Refining a nanobody against a bacterial MoaD/ThiS family protein

The starting design is a 120-residue nanobody that sits against a bacterial MoaD/ThiS family protein using all three CDR loops and part of its framework. The structures and binding outcomes here are all computed predictions, with no measurements behind them.

Target sequence: MGMEGGTMNITVKLFATFRFGRFAAATRQYPPSTQIGEVISELQIPESQVSMIMLNGRHANPDQRLNDGDSLALFPLVAGG

Starting nanobody: QVQLVESGGGLVQAGGSLRLSCAASGFTFSDYAMAWFRRAPGKEREFVAYISSSGSFTEYTDSVKGRFTISRDHAKNTVSLQMNSLRPEDTAVYYCAKRDSRGGRFSLYWGQGTRVTVSA

The two are predicted to dock like this:
Amino acid sequence: MGMEGGTMNITVKLFATFRFGRFAAATRQYPPSTQIGEVISELQIPESQVSMIMLNGRHANPDQRLNDGDSLALFPLVAGG
Amino acid sequence: QVQLVESGGGLVQAGGSLRLSCAASGFTFSDYAMAWFRRAPGKEREFVAYISSSGSFTEYTDSVKGRFTISRDHAKNTVSLQMNSLRPEDTAVYYCAKRDSRGGRFSLYWGQGTRVTVSA
């Protein structure tokens, strides 16, 4: 399967206020080597509102690159949350 | 100066309970979501529990669901982790954490940790 047809499947989980206007969990497709920060930007979530990023249950940062089958969870920092 | 001070660790037999506490100071506690992480010998820190700034939302790693309860007290500026039905695999240093904007692009501020040892 080619790279265009072989995009990565990433399970993205959003918690608390990040769900409003979005989703609680979804399998989403991204180009290979997509960084976590690019996913956050695509979801229109300001990085300043993110408290914690979990990649497969472990703390991660926006510069880390994703692999097929990864599970990404985003938790808000927020005063509202 | 931000401080997170964990306490309540100790030696406990499998099946027992412990309550960890994290005293927070040097920031507006009610503005921050808080989390517990743990590090077992020879392993990386792993997520244990999260609580939103208001306390209205919590989340747990699968291996502790139904056994651990995170809570927060805004009057005392504390986060707690009630750990029930403890197992030897819960043996770790437990850390309280929050977002730390001082450390460049996205980082967490960690307490010193409190050691929990669960004996068979």

Numbering is sequential along each chain rather than by an antibody scheme, and residues belong to the nanobody unless marked as the target's.

Ala35, Phe37, Phe47, Tyr50, Glu59 and Leu108 cover a largely hydrophobic surface formed by target Phe15, Met52, Met54, His59 and Phe75. In CDR3, Arg99 hydrogen-bonds to the target backbone, Arg105 forms salt bridges with target Glu47 and Asp63, and Phe106 lies along target Val50 through Ile53. Each step alters the parent, meaning the best design so far.

Step 1. What is your call on Phe57 to Trp with Leu108 to Phe: keep, cut or indifferent?

Result: Cut; predicted binding worsens. In the parent, Phe57 in CDR2 rests on target Ala16, and Leu108 in CDR3 meets target Met52 and His59. Both replacements add bulk and may crowd these sites, but the variant has no reliable pose, and neither can be blamed alone.

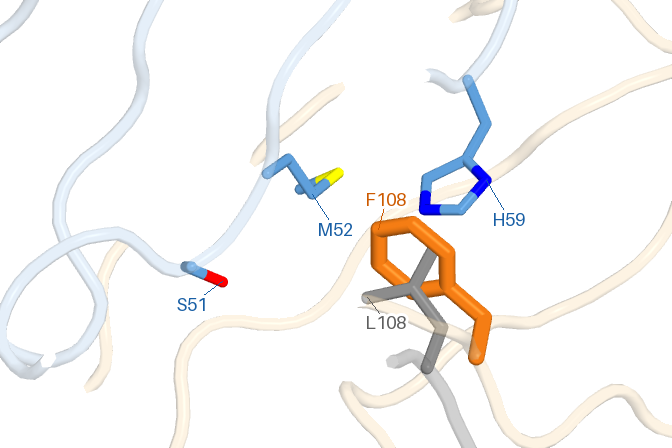
Leu108 to Phe beside target Ser51, Met52 and His59, with the old side chain gray, the new one orange and target residues blue. These views use one predicted model apiece and draw its polar contacts as dashes; only those that persist from model to model count as bonds in the text.

Step 2. Is Asp31 to Glu a neutral change for predicted binding?

Result: Yes, about neutral, and the parent stays. Asp31 in CDR1 only grazes target Leu77, Val78 and Ala79, and glutamate grazes the first two. Keeping the same charge at the rim of the interface probably changes little.

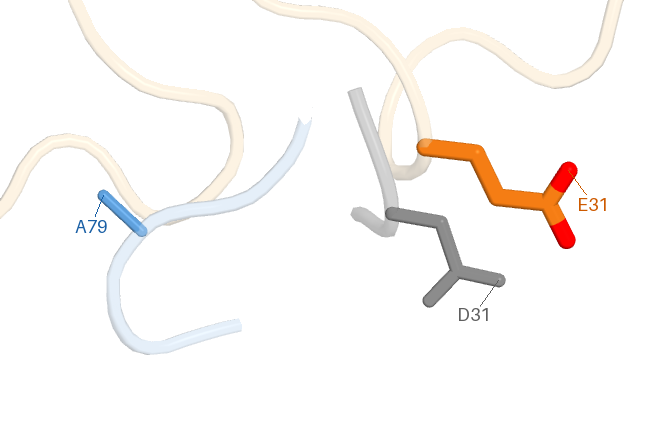
Asp31 to Glu near target Ala79.

Step 3. Suppose someone changes Tyr50 to Thr. Would that be an upgrade?

Result: No, a predicted downgrade. Tyr50 in CDR2 leans on target Phe75 and hydrogen-bonds to the backbone of target Pro76. The variant's placement is uncertain, but threonine, despite its hydroxyl, lacks the ring and is probably too short to do either job.

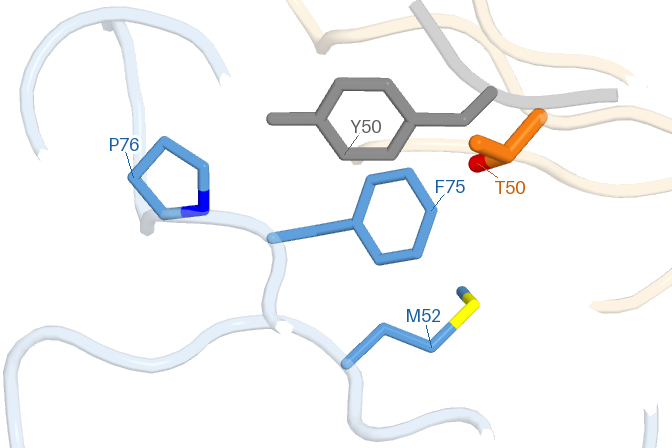
Tyr50 to Thr beside target Met52, Phe75 and Pro76.

Step 4. Tighter or looser predicted binding after Leu108 to Ser?

Result: Much looser, the prediction says, and no convincing pose emerges. Leucine covers target Met52 and His59 with a branched hydrocarbon. A small, polar serine would likely leave that patch exposed.

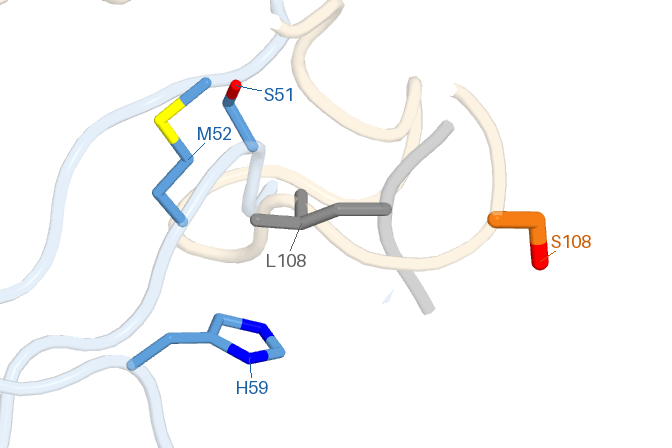
Leu108 to Ser, overlaid on the parent's pose, with target Ser51, Met52 and His59.

Step 5. Can you tell whether Phe106 to Val improves or worsens predicted binding?

Result: It improves the prediction, and this design becomes the parent. Phenylalanine touches target Val50, Ser51, Met52, Ile53 and Pro62. Valine gives up target Ser51 and Met52, keeps the rest and adds target Glu47. Meanwhile, Phe47 and Tyr50 gain contact with target Met52, suggesting that the smaller side chain lets the rest of the nanobody settle closer.

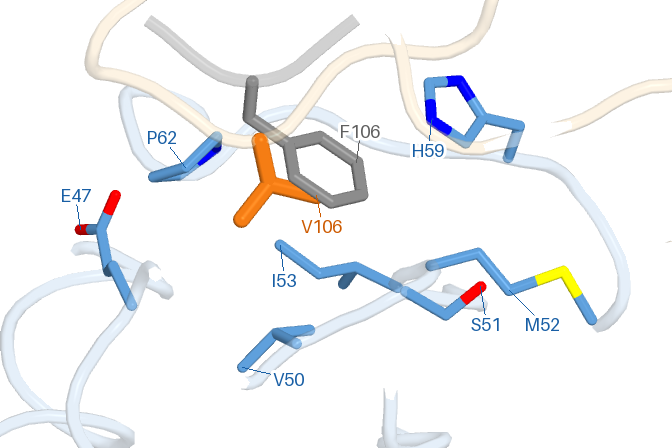
Phe106 to Val among target Glu47, Val50, Met52, Ile53 and Pro62.

Step 6. Make a call on Phe57 to Leu: keep, cut or indifferent?

Result: Cut; modelled binding worsens. In this parent, Phe57 reaches target Phe15 as well as target Ala16, whereas leucine meets only the alanine. Phe37 and Phe47 also lose touch with target Met52. Leucine is hydrophobic too, so the ring's reach or shape may be what matters.

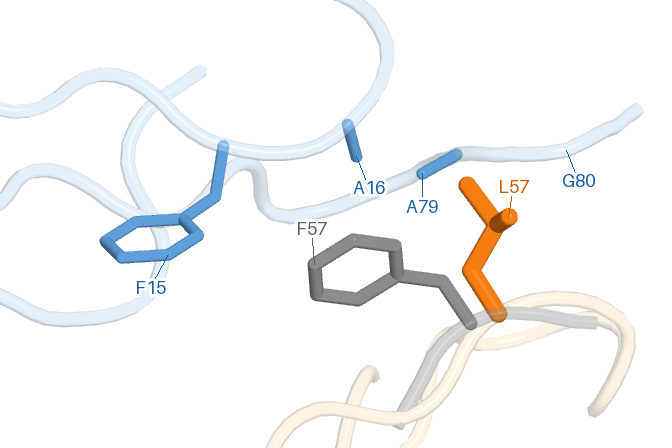
Phe57 to Leu near target Phe15, Ala16, Ala79 and Gly80.

Step 7. Is Phe57 to Leu with Leu108 to Pro a neutral change?

Result: No, it is predicted to be highly detrimental, and the variant cannot be placed reliably. Leu57 is already unfavorable alone. Proline probably adds to the damage by restricting the CDR3 backbone and removing Leu108's cover over target Met52 and His59.

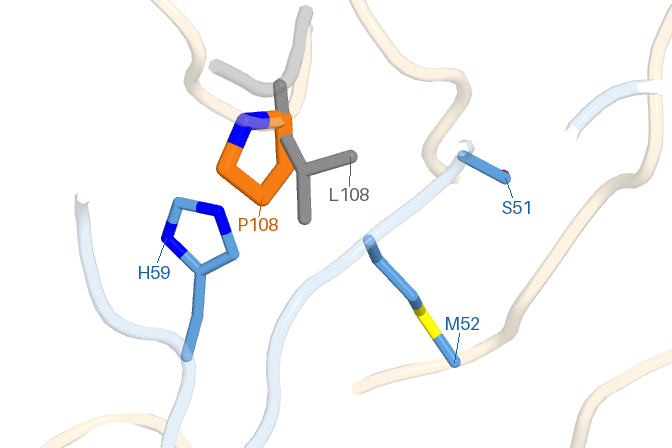
Leu108 to Pro, overlaid on the parent's pose, with target Ser51, Met52 and His59.

Step 8. Suppose the replacements are Ala33 to Pro and Ser52 to Asp. Is that an upgrade?

Result: Yes, a computed upgrade, and both carry forward. Ala33 in CDR1 makes a backbone-to-backbone hydrogen bond with target Leu77. Proline, which has no amide hydrogen, loses that bond but sets its ring against target Ser51 and Leu77, and may stiffen the loop. In CDR2, Ser52 only brushes target Ala79, and Asp52 has no steady partner. Phe37 and Phe47 lose contact with target Met52. The proline's packing is a plausible source of the gain, but this step cannot separate the two replacements.

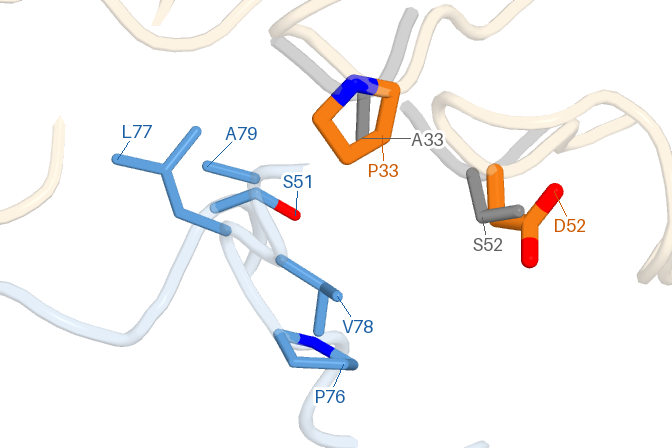
Ala33 to Pro and Ser52 to Asp with target Ser51, Leu77 and Ala79.

Step 9. Should we expect tighter or looser binding after Pro33 to Ala with Phe57 to Leu?

Result: Looser, as modelled. Alanine recovers the backbone bond to target Leu77 but gives up the proline's packing. Residue 57 trades target Phe15 for target Ala16, and Tyr50 loses target Met52. Because Leu57 is unfavorable alone in step 6, this does not establish how much Pro33 contributes.

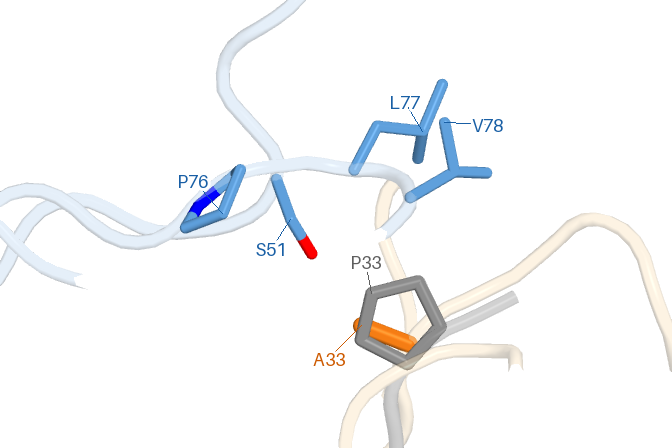
Pro33 to Ala beside target Ser51, Pro76, Leu77 and Val78.

Step 10. Does Arg99 to Asp with Ser107 to Gly improve or worsen predicted binding?

Result: It worsens the prediction greatly, leaving no dependable pose. The parent's Arg99 lies along target Ser51 and Leu77 and hydrogen-bonds to the backbone of target Val50. Aspartate is short, cannot donate that bond and would bring negative charge near target Glu47. Ser107 has no steady target contact, though glycine could loosen CDR3.

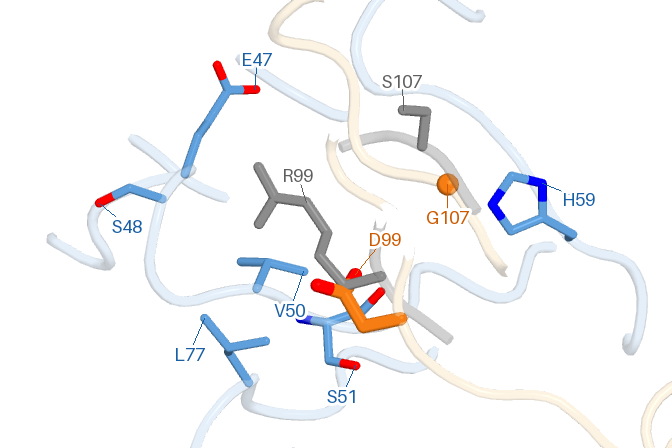
Arg99 to Asp and Ser107 to Gly with target Glu47, Val50, Ser51, His59 and Leu77.

Step 11. Keep, cut or indifferent: Tyr50 to Val with Arg99 to Val?

Result: Cut; predicted binding is far worse, and the pose is unresolved. Both original side chains combine packing with a hydrogen bond to the target backbone, Tyr50 at target Pro76 and Arg99 at target Val50. Valine's short side chain can make neither bond, so both losses may count.

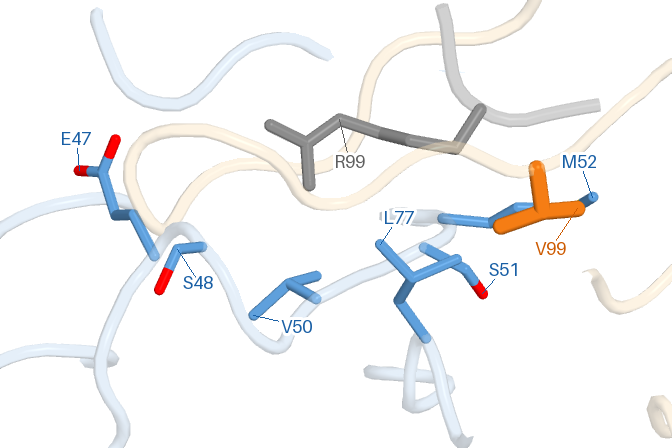
Arg99 to Val, overlaid on the parent's pose, with target Val50, Ser51 and Leu77.

Step 12. Is Arg99 to Tyr with Leu108 to Gly neutral as far as predicted binding goes?

Result: No, the computed effect is severely detrimental. Tyrosine can donate a hydrogen bond, but its rigid ring may not follow arginine's path to target Val50. Glycine leaves no side chain to cover target Met52 and His59. Without a trustworthy pose, both explanations rest on the parent's contacts.

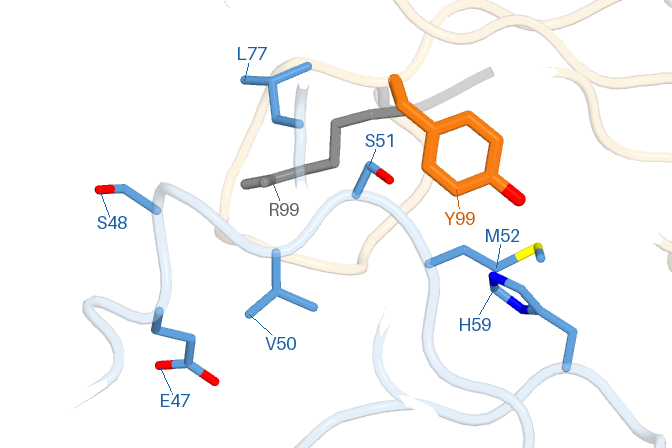
Arg99 to Tyr near target Glu47, Val50, Ser51 and Leu77.

Step 13. Suppose someone changes Ser56 to Gly. Is that an upgrade?

Result: No, the prediction is more of a wash, so Ser56 stays. Neither residue makes steady contact with the target from this CDR2 position, which probably explains the tolerance.

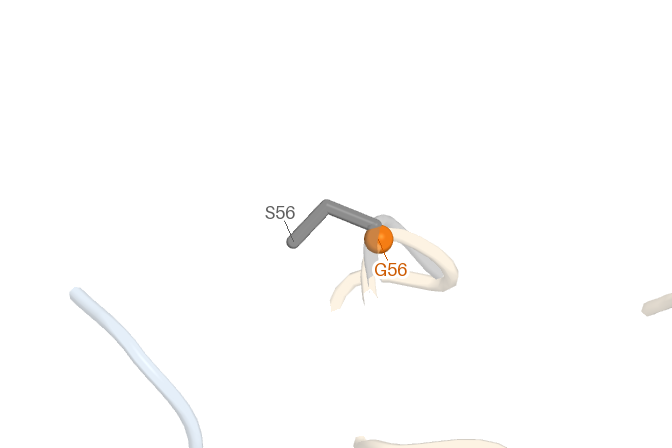
Ser56 to Gly, with no target residue close enough to draw.

Step 14. Tighter or looser modelled binding after Pro33 to Ser with Arg99 to Asp?

Result: Far looser in the model, with no credible placement. Pro33 and Arg99 both press on target Ser51 and Leu77, so the pair probably strips that patch while removing the bond to target Val50. Asp99 also appears in step 10, making it the likelier cause, although it is not tested alone.

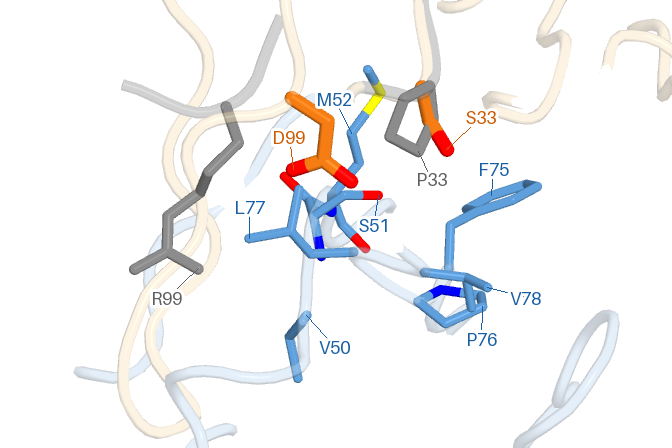
Pro33 to Ser and Arg99 to Asp, overlaid on the parent's pose, with target Val50, Ser51 and Leu77.

Step 15. Can you tell whether Arg99 to Phe improves or worsens predicted binding?

Result: It worsens the prediction sharply, and this time position 99 is isolated. The pose is uncertain, but hydrophobic bulk is evidently not enough. The site seems to need arginine's flexible reach, its charge or its hydrogen bond to target Val50.

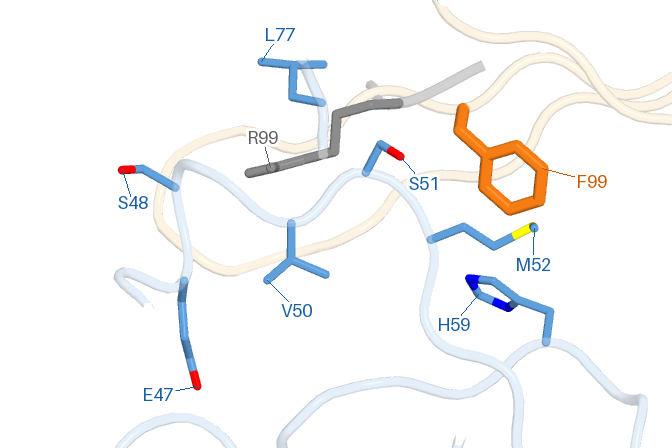
Arg99 to Phe near target Glu47, Val50, Ser51 and Leu77.

Step 16. What is your call on Arg99 to Ser with Val106 to Ser: keep, cut or indifferent?

Result: Cut; expected binding is much worse. Ser99 still touches target Ser51 but loses target Leu77 and the backbone bond. Where Val106 fits against target Val50, Ile53 and Pro62, Ser106 only skims the surface, and Arg105 also loses its packing on target Pro62. The serines appear too small to hold CDR3 against the target, though their separate costs are unknown.

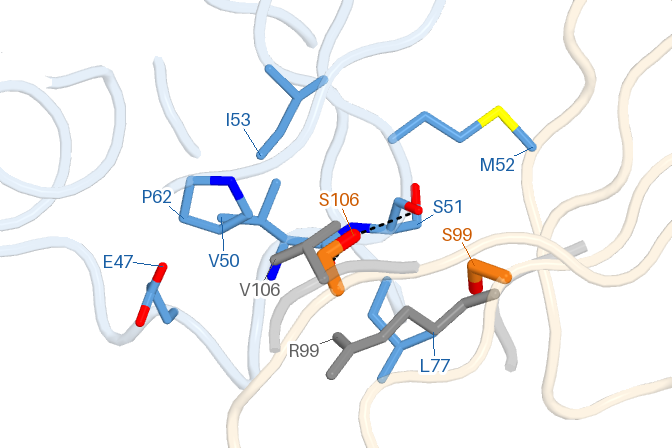
Arg99 to Ser and Val106 to Ser with target Val50, Ser51, Ile53, Pro62 and Leu77.

Step 17. Is Ala35 to Phe with Phe57 to Tyr a neutral change?

Result: No, it is predicted to be beneficial, and both join the parent. Ala35 in CDR1 touches only target Met52, while phenylalanine spans target Ser51, Met52 and Phe75, apparently filling spare room. Tyr57 gives up target Phe15 to rest on target Ala16 and hydrogen-bond to its backbone. Phe37 and Phe47 regain target Met52, and Phe47 adds target Phe75. In exchange, Phe37 loses target Met54, Tyr50 loses target Met52 and Glu59 loses target Phe75. Either replacement, or both, could account for the gain.

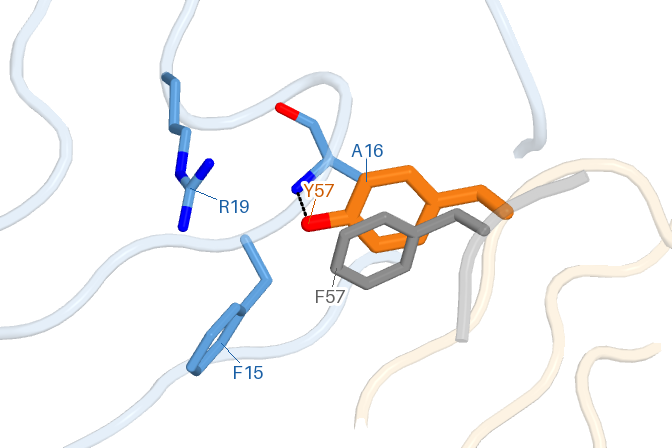
Phe57 to Tyr beside target Phe15, Ala16 and Arg19.

Step 18. Suppose the replacements are Glu59 to Arg and Arg105 to Lys. Would that be an upgrade?

Result: No, a large predicted downgrade, with no settled pose. Glu59 in CDR2 lies against target Phe15, where an arginine might be repelled by nearby target Arg19. Lysine keeps the charge of Arg105 but lacks its broad, forked tip, and may be unable to bridge both target Glu47 and Asp63. The two effects cannot be separated.

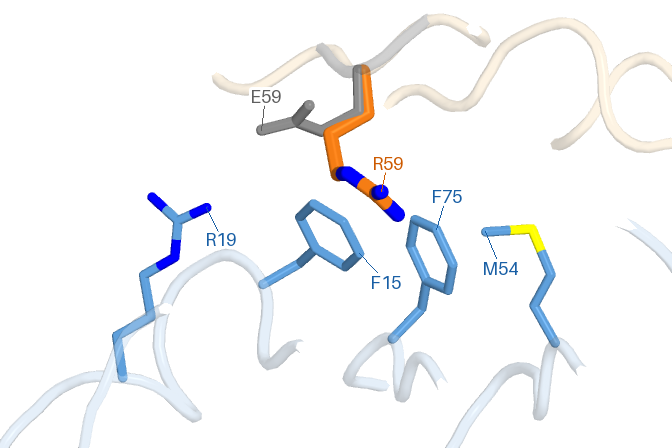
Glu59 to Arg, overlaid on the parent's pose, with target Phe15, Arg19, Met54 and Phe75.

The best design is the one from step 17, carrying Ala33 to Pro, Ala35 to Phe, Ser52 to Asp, Phe57 to Tyr and Phe106 to Val. It is predicted to bind far better than the start, with a confidently modelled interface. In that model, Asp52 also touches target Ala79, framework Glu44 forms a salt bridge with target Arg58, and Trp110 rests on target His59.

Final nanobody: QVQLVESGGGLVQAGGSLRLSCAASGFTFSDYPMFWFRRAPGKEREFVAYIDSSGSYTEYTDSVKGRFTISRDHAKNTVSLQMNSLRPEDTAVYYCAKRDSRGGRVSLYWGQGTRVTVSA

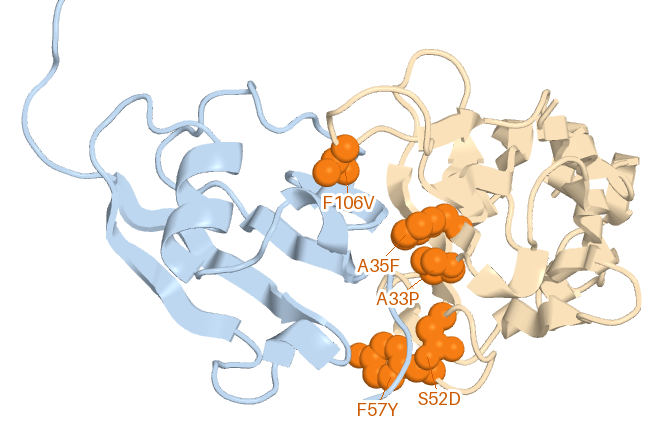
The final complex, with the target pale blue, the nanobody pale orange and side chains that differ from the start as orange spheres.

The predictions favor a binder that covers target Met52, Met54, His59 and Phe75 with hydrophobic side chains, here aromatics at 35, 37, 47 and 50 and leucine at 108. Position 106 does better with compact valine than with phenylalanine. Around this core, they favor side chains that both pack and hydrogen-bond to the target backbone: Arg99 above all, Tyr50 and possibly Tyr57. Pro33 with Asp52, and Phe35 with Tyr57, are supported as pairs. Glu59 and the salt-bridging Arg105 are best retained, since replacing them together is costly.

The predictions disfavor replacing Arg99, shortening Tyr50, trading the ring at 57 for leucine, and putting a small or polar residue at 108. Modest changes at the peripheral positions 31 and 56 offer little either way.